Biochemist: An arginine ringed by acidic binder side chains stands out at this site on a four helix bundle protein from Alistipes sp. The design facing it is a 75-residue minibinder.

The target sequence is: MALTEQLPIYRCALRLTAQVAPLIRNFSKHYKYSLGGRLLDLCLDLPELIFDANSHYDKVPYLEELLRRLQRLRMLFNVCLDQRELSERQYAPVAMTLDEIGRQATAWRDKFGRESRQRAEQRAAYVESRIEQIVREMVAERLDGLGETDRDKQ

The starting binder sequence is: SIYGRILDKAVEYQEAVQAGEPAEEILREIRELMREARKNPGKPKIRILYDVVKEMMPGSEVVEVLEEAEAELSQ

Co-folded model of the target and the binder:
Amino acid sequence: MALTEQLPIYRCALRLTAQVAPLIRNFSKHYKYSLGGRLLDLCLDLPELIFDANSHYDKVPYLEELLRRLQRLRMLFNVCLDQRELSERQYAPVAMTLDEIGRQATAWRDKFGRESRQRAEQRAAYVESRIEQIVREMVAERLDGLGETDRDKQ
Amino acid sequence: SIYGRILDKAVEYQEAVQAGEPAEEILREIRELMREARKNPGKPKIRILYDVVKEMMPGSEVVEVLEEAEAELSQ
Repeated sequence: MALTEQLPIYRCALRLTAQVAPLIRNFSKHYKYSLGGRLLDLCLDLPELIFDANSHYDKVPYLEELLRRLQRLRMLFNVCLDQRELSERQYAPVAMTLDEIGRQATAWRDKFGRESRQRAEQRAAYVESRIEQIVREMVAERLDGLGETDRDKQ
Repeated sequence: SIYGRILDKAVEYQEAVQAGEPAEEILREIRELMREARKNPGKPKIRILYDVVKEMMPGSEVVEVLEEAEAELSQ
């Protein structure tokens, strides 16, 4: 099991934060500690959610919250663009990083979901097979009591 | 939050150093904010802050300040 700091998605979230922090310093005083502060806090939340996902068996709640936080970030960045606190040129690399984190989080959630479903299906198939074997043994035992032999079964 | 404020101050520190300006007061402010942050121990948040700052400015004195604080929380 990999340490969180070694995960590509964790390092990607660190990169996002590193891209955003210098941009916030250029915000006007009106927005720097309100909207800017909100953006920094949301960025710092992402690595924490990744740590939580890596530390728990059921990863889905943490990865879904991570995806929700990415959408909130996109929405707030759109406000920054509308208020001209951020240019589209400045946002472009941030948007690319947000998209990369989103792709990795989705892939991780989907991989976990597939593996969990496969294990449940394998367990169900085993139980079903075991029940079928028991039924066959009960039927064979009853037929032997009626004079049939096991060599005739094929 | 206090972690966002620390990060903002860390960027301010590095900008001052790169411009050749006095930056010792900014570093003192970072230490004060770190002391306040430690009153509400969020070990993942301090570690995350350290990782971000190390990524942004690996040779900076701020990294050493944050590294010391992170080590104290492990004790």

How do the two fit together?

Structural biologist: Binder helix 1 surrounds that arginine, target R25, with D8, E12 and E15. Helix 3 lies along a largely nonpolar surface, including target L14 and P47, with charged residues at its edges. All structures and binding outcomes here are computed, and no experiment supports them.

Biochemist: Each mutant is made from the best binder so far, the parent sequence, and compared with it. What does V52Y do?

Structural biologist: It is predicted to destabilize the complex severely. Binder V52 rests against target L14 and T17, whereas the tyrosine mutant has no reliable docked position. The ring is probably too large for that space.

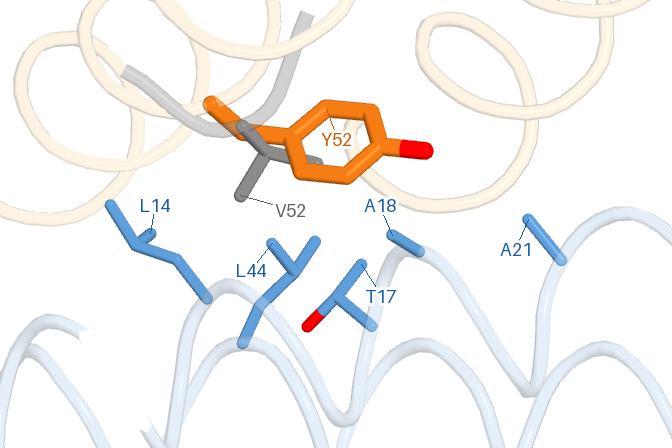
Binder substitution V52Y, with the old side chain gray, the new one orange, and target L14, T17, A18, A21 and L44 blue. In every panel, a dashed line is a polar contact in that particular model; a bond that most other predictions lack is treated as absent in the text.

Biochemist: And D51L, next door?

Structural biologist: Predicted binding is improved. The aspartate hydrogen-bonds to target Y10 and touches Y10 and L14. Leucine gives up the hydrogen bond, keeps both neighbours and adds target E5, while binder V52 gains target A18. A nonpolar side chain plausibly suits L14 better and avoids placing an acid near E5. D51L enters the parent sequence.

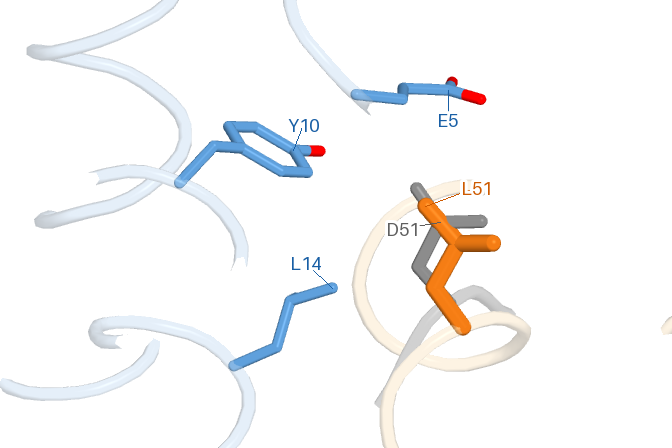
Binder D51L beside target E5, Y10 and L14.

Biochemist: How does I48V compare?

Structural biologist: It is inferior by the score. On helix 3, isoleucine spans target P47 and E48, but valine reaches only P47. Elsewhere, binder K45 gains a backbone hydrogen bond with target E48, and binder V11 loses target A21. Removing a methyl group may leave this spot underfilled, so I48 stays.

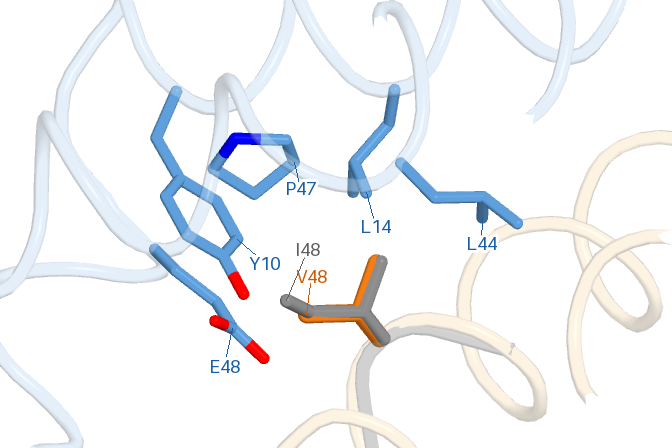
Binder I48V among target Y10, L14, L44, P47 and E48.

Biochemist: What about P44R, earlier in that helix?

Structural biologist: The modelled interaction gets stronger. Proline touches only target E48. Arginine keeps that contact, lies against target F51 and forms a salt bridge with D52. A longer side chain with a polar tip seems to suit this aromatic and acidic patch, and P44R is carried forward.

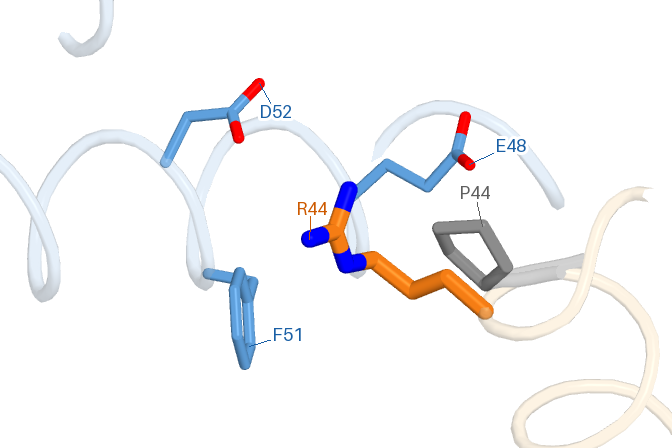
Binder P44R with target E48, F51 and D52.

Biochemist: On helix 1, what comes of L7F/V11E?

Structural biologist: Predicted binding is sharply reduced. In the parent sequence, L7 meets target A21, and V11 covers A21, P22 and R25. The mutant cannot be placed on the target with confidence. Crowding by the ring or burial of the new charge could be responsible, but the pair does not separate them.

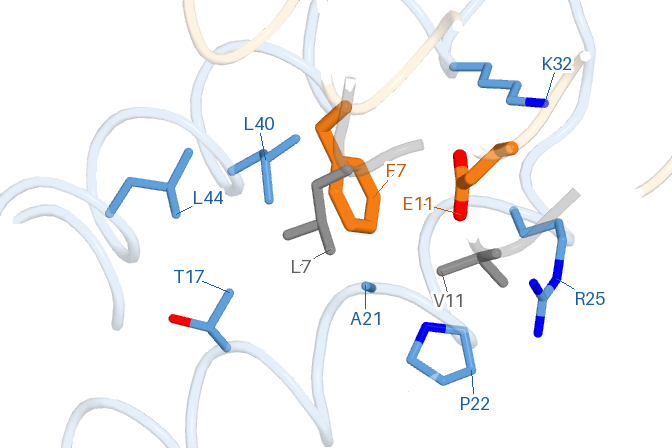
Binder L7F/V11E near target A21, P22, R25 and their neighbours.

Biochemist: And L49R/E55A on helix 3?

Structural biologist: That mutant is far inferior by the score. Binder L49 contacts target L44, while E55 only grazes target R11, L14 and R15. With both replaced, no dependable binding arrangement emerges. I suspect the charge introduced beside L44, though the alanine may contribute.

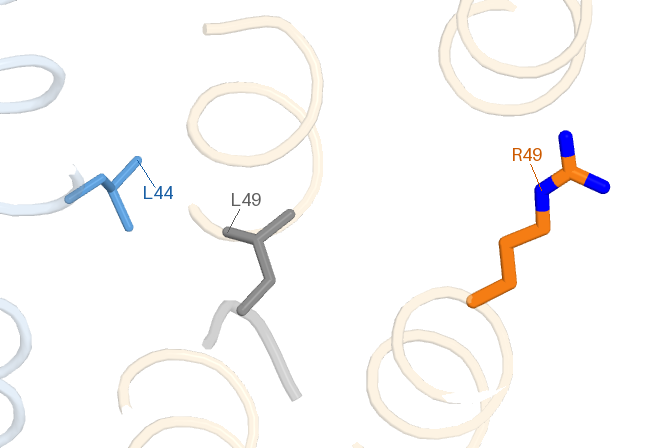
Binder L49R beside target L44, with the mutant laid onto the earlier design's pose.

Biochemist: What happens with I48L?

Structural biologist: The modelled interaction gets much weaker. Leucine keeps target P47 but trades E48 for L44. Binder K45 also loses its salt bridge to target E48, and binder V52 loses target L14. Taken with the valine result, this suggests that position 48 depends on both the size and the branching of isoleucine.

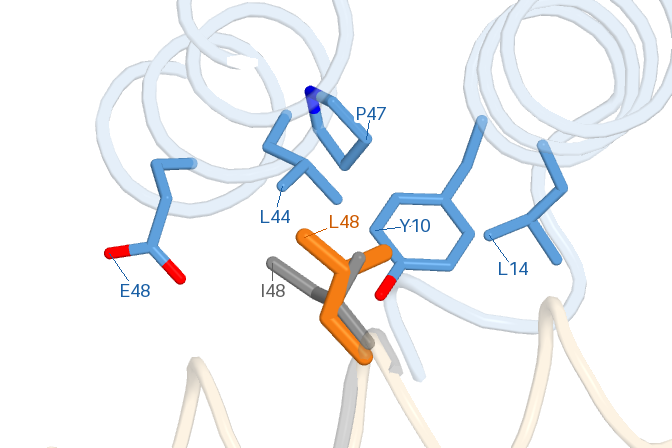
Binder I48L among target Y10, L14, L44, P47 and E48.

Biochemist: How does L7H fare?

Structural biologist: It is predicted to destabilize the complex greatly. Leucine sits against target A21, and with histidine the binder's placement becomes uncertain. A rigid, more polar ring is probably a poor partner for that small nonpolar surface.

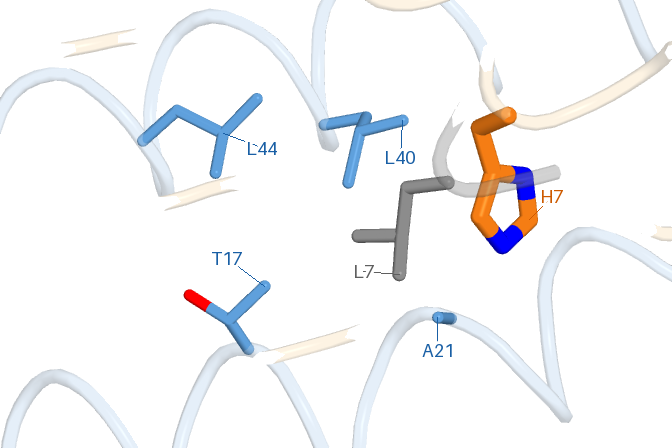
Binder L7H with target T17, A21, L40 and L44.

Biochemist: What does V52I give?

Structural biologist: Predicted binding is essentially unchanged. Isoleucine touches target L14, T17 and A18, just as valine does. There appears to be room for an extra methyl group, though not for a tyrosine ring. The parent sequence keeps valine.

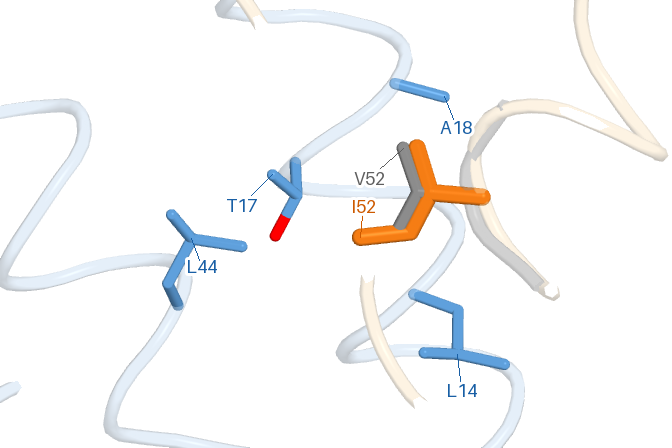
Binder V52I with target L14, T17, A18 and L44.

Biochemist: And the combination G42D/E55M?

Structural biologist: It is superior by the score. Methionine settles against target L14 and R15, which glutamate only brushed. In the binder loop, G42 has no steady partner, and D42 lands near the like charge of target E48. Binder K45 and L49 both lose target L44. The methionine packing may outweigh those apparent costs, but neither substitution is tested alone. Both join the parent sequence.

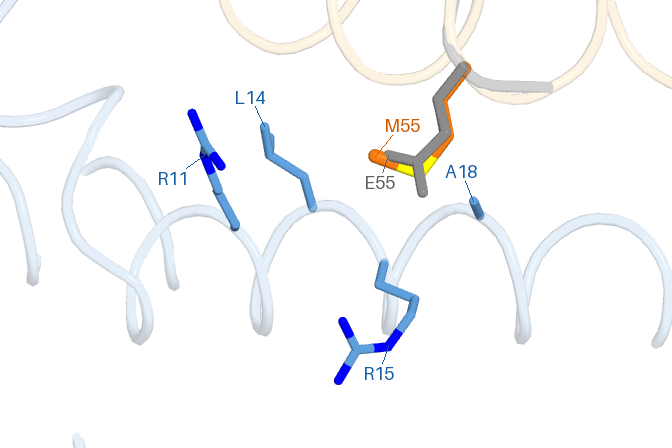
Binder E55M beside target R11, L14, R15 and A18.

Biochemist: What is the effect of R47Y?

Structural biologist: Predicted binding is greatly reduced. The salt bridge from helix 3 to target E5 gives way to a hydrogen bond and packing. Farther off, binder S1 loses its hydrogen bonds to target D41, and binder L7 moves from target A21 to L40. Binder Y3 and D8 gain packing with target L44 and R25, respectively. The charge pair may help hold the whole binder in register.

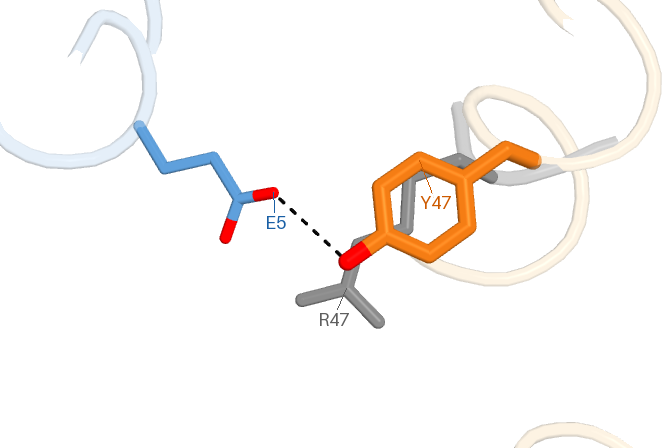
Binder R47Y facing target E5.

Biochemist: Back at position 44, what about R44Q?

Structural biologist: It is about level by the score. Glutamine keeps target F51 but loses the E48 contact and the D52 salt bridge. Meanwhile binder K45 picks up target L44, and binder L51 regains Y10 on the target. The salt bridge therefore looks dispensable, although R44 is retained.

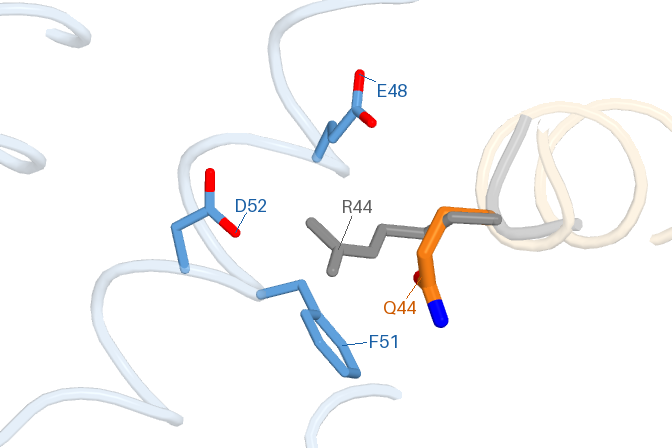
Binder R44Q with target E48, F51 and D52.

Biochemist: And S1D, at the binder's N-terminus?

Structural biologist: The modelled interaction stays about as strong. The backbone hydrogen bond to target D41 survives, while serine's other hydrogen bond is replaced by packing and a close approach of like charges. Binder K45 also gains target L44. The backbone contact may matter more than the side chain here. S1 stays.

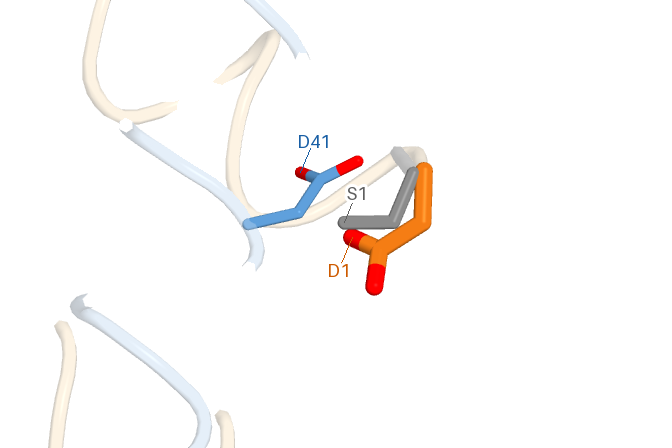
Binder S1D next to target D41.

Biochemist: How does D8P/E12Y turn out?

Structural biologist: The pair is predicted to destabilize the complex substantially. Binder D8 forms salt bridges with target R25 and K32, and E12 with R25. Proline makes no lasting contact, and tyrosine only skims R25. Binder S1 again lets go of target D41, as L7 shifts from target A21 to L40. Lost charge pairing and a proline distorting helix 1 are both plausible causes.

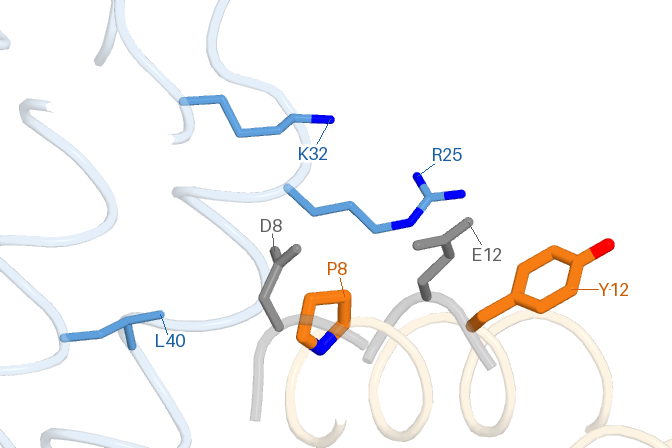
Binder D8P/E12Y with target R25, K32 and L40.

Biochemist: What does V11F do on that helix?

Structural biologist: Predicted binding is reduced. Phenylalanine meets the same target residues as valine, A21, P22 and R25. However, binder M55 loses target R15 and binder M56 loses P22, even as binder K45 and L49 gain target L44. The bigger ring may nudge the end of helix 3 away.

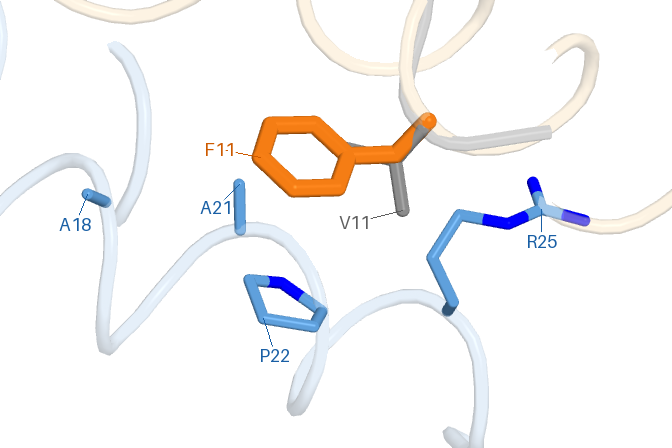
Binder V11F near target A18, A21, P22 and R25.

Biochemist: How about R44M?

Structural biologist: The modelled interaction gets far weaker. Methionine still lies against target E48 and F51 but cannot form the D52 salt bridge. Binder S1 releases target D41, binder L7 swaps target A21 for L40, and binder Y3 reaches target L44. Glutamine also lacks the bridge and is tolerated, so that loss alone is no explanation. A polar tip may be what counts.

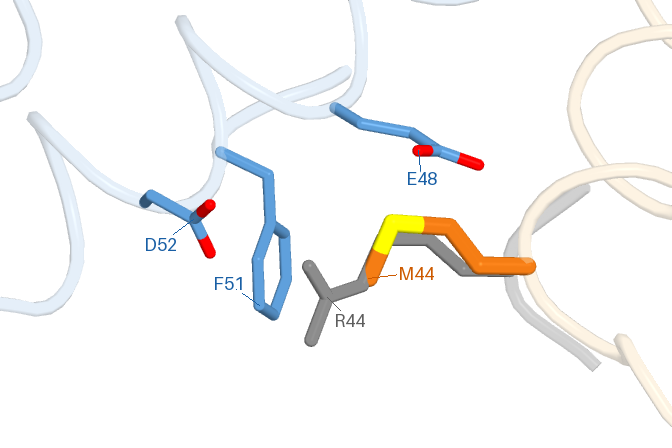
Binder R44M with target E48, F51 and D52.

Biochemist: And K45E?

Structural biologist: By the score it is greatly inferior. On helix 3, lysine forms salt bridges with target D45 and E48. Glutamate still touches E48 but brings a negative charge close to both acids, so repulsion probably replaces attraction.

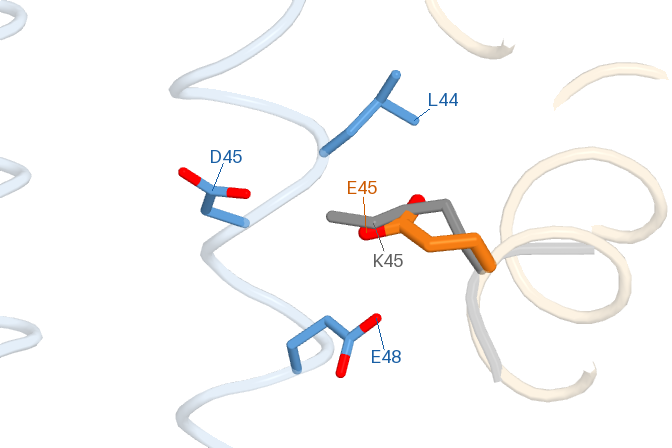
Binder K45E beside target L44, D45 and E48.

Biochemist: Which design is best overall?

Structural biologist: The one carrying G42D/P44R/D51L/E55M, whose predicted binding is much improved over the start and whose interface is modelled with confidence.

Its sequence is: SIYGRILDKAVEYQEAVQAGEPAEEILREIRELMREARKNPDKRKIRILYLVVKMMMPGSEVVEVLEEAEAELSQ

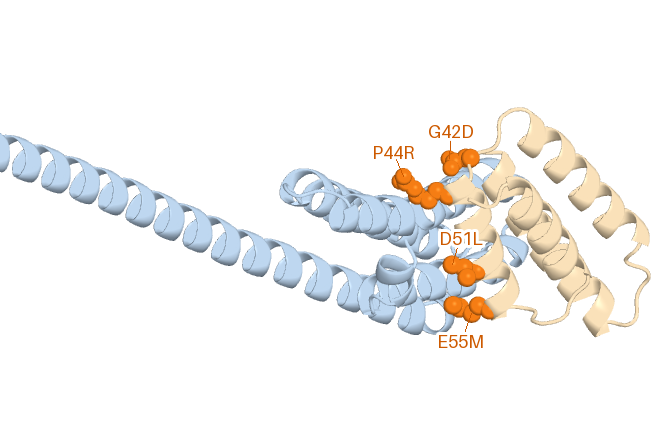
The whole final complex, with the target pale blue, the binder pale orange and the side chains that differ from the start as orange spheres.

Biochemist: So what does this target want from a binder?

Structural biologist: The predictions favor closely fitted nonpolar side chains bordered by complementary charges. On binder helix 3, that means isoleucine at 48 against target P47 and E48, leucine at 51 beside target L14, and valine or isoleucine at 52. Methionines at 55 and 56 extend that surface, though M55 is supported only together with D42. Around it, they favor lysine at 45 for target D45 and E48, arginine at 47 for target E5, and a long polar residue, arginine or glutamine, at 44 over target F51.

On helix 1, the favored designs keep aliphatic L7 and V11 against target A21, and acids at 8, 12 and 15 around target R25. They also hold the binder's N-terminal backbone on target D41, a contact missing from several of the poorest mutants. The predictions argue against rings at 7, 11, 47 and 52, reshaping I48, methionine at 44 and an acid at 45. Less certainly, because the evidence comes from paired substitutions, they disfavor charges at 11 or 49 and proline within helix 1.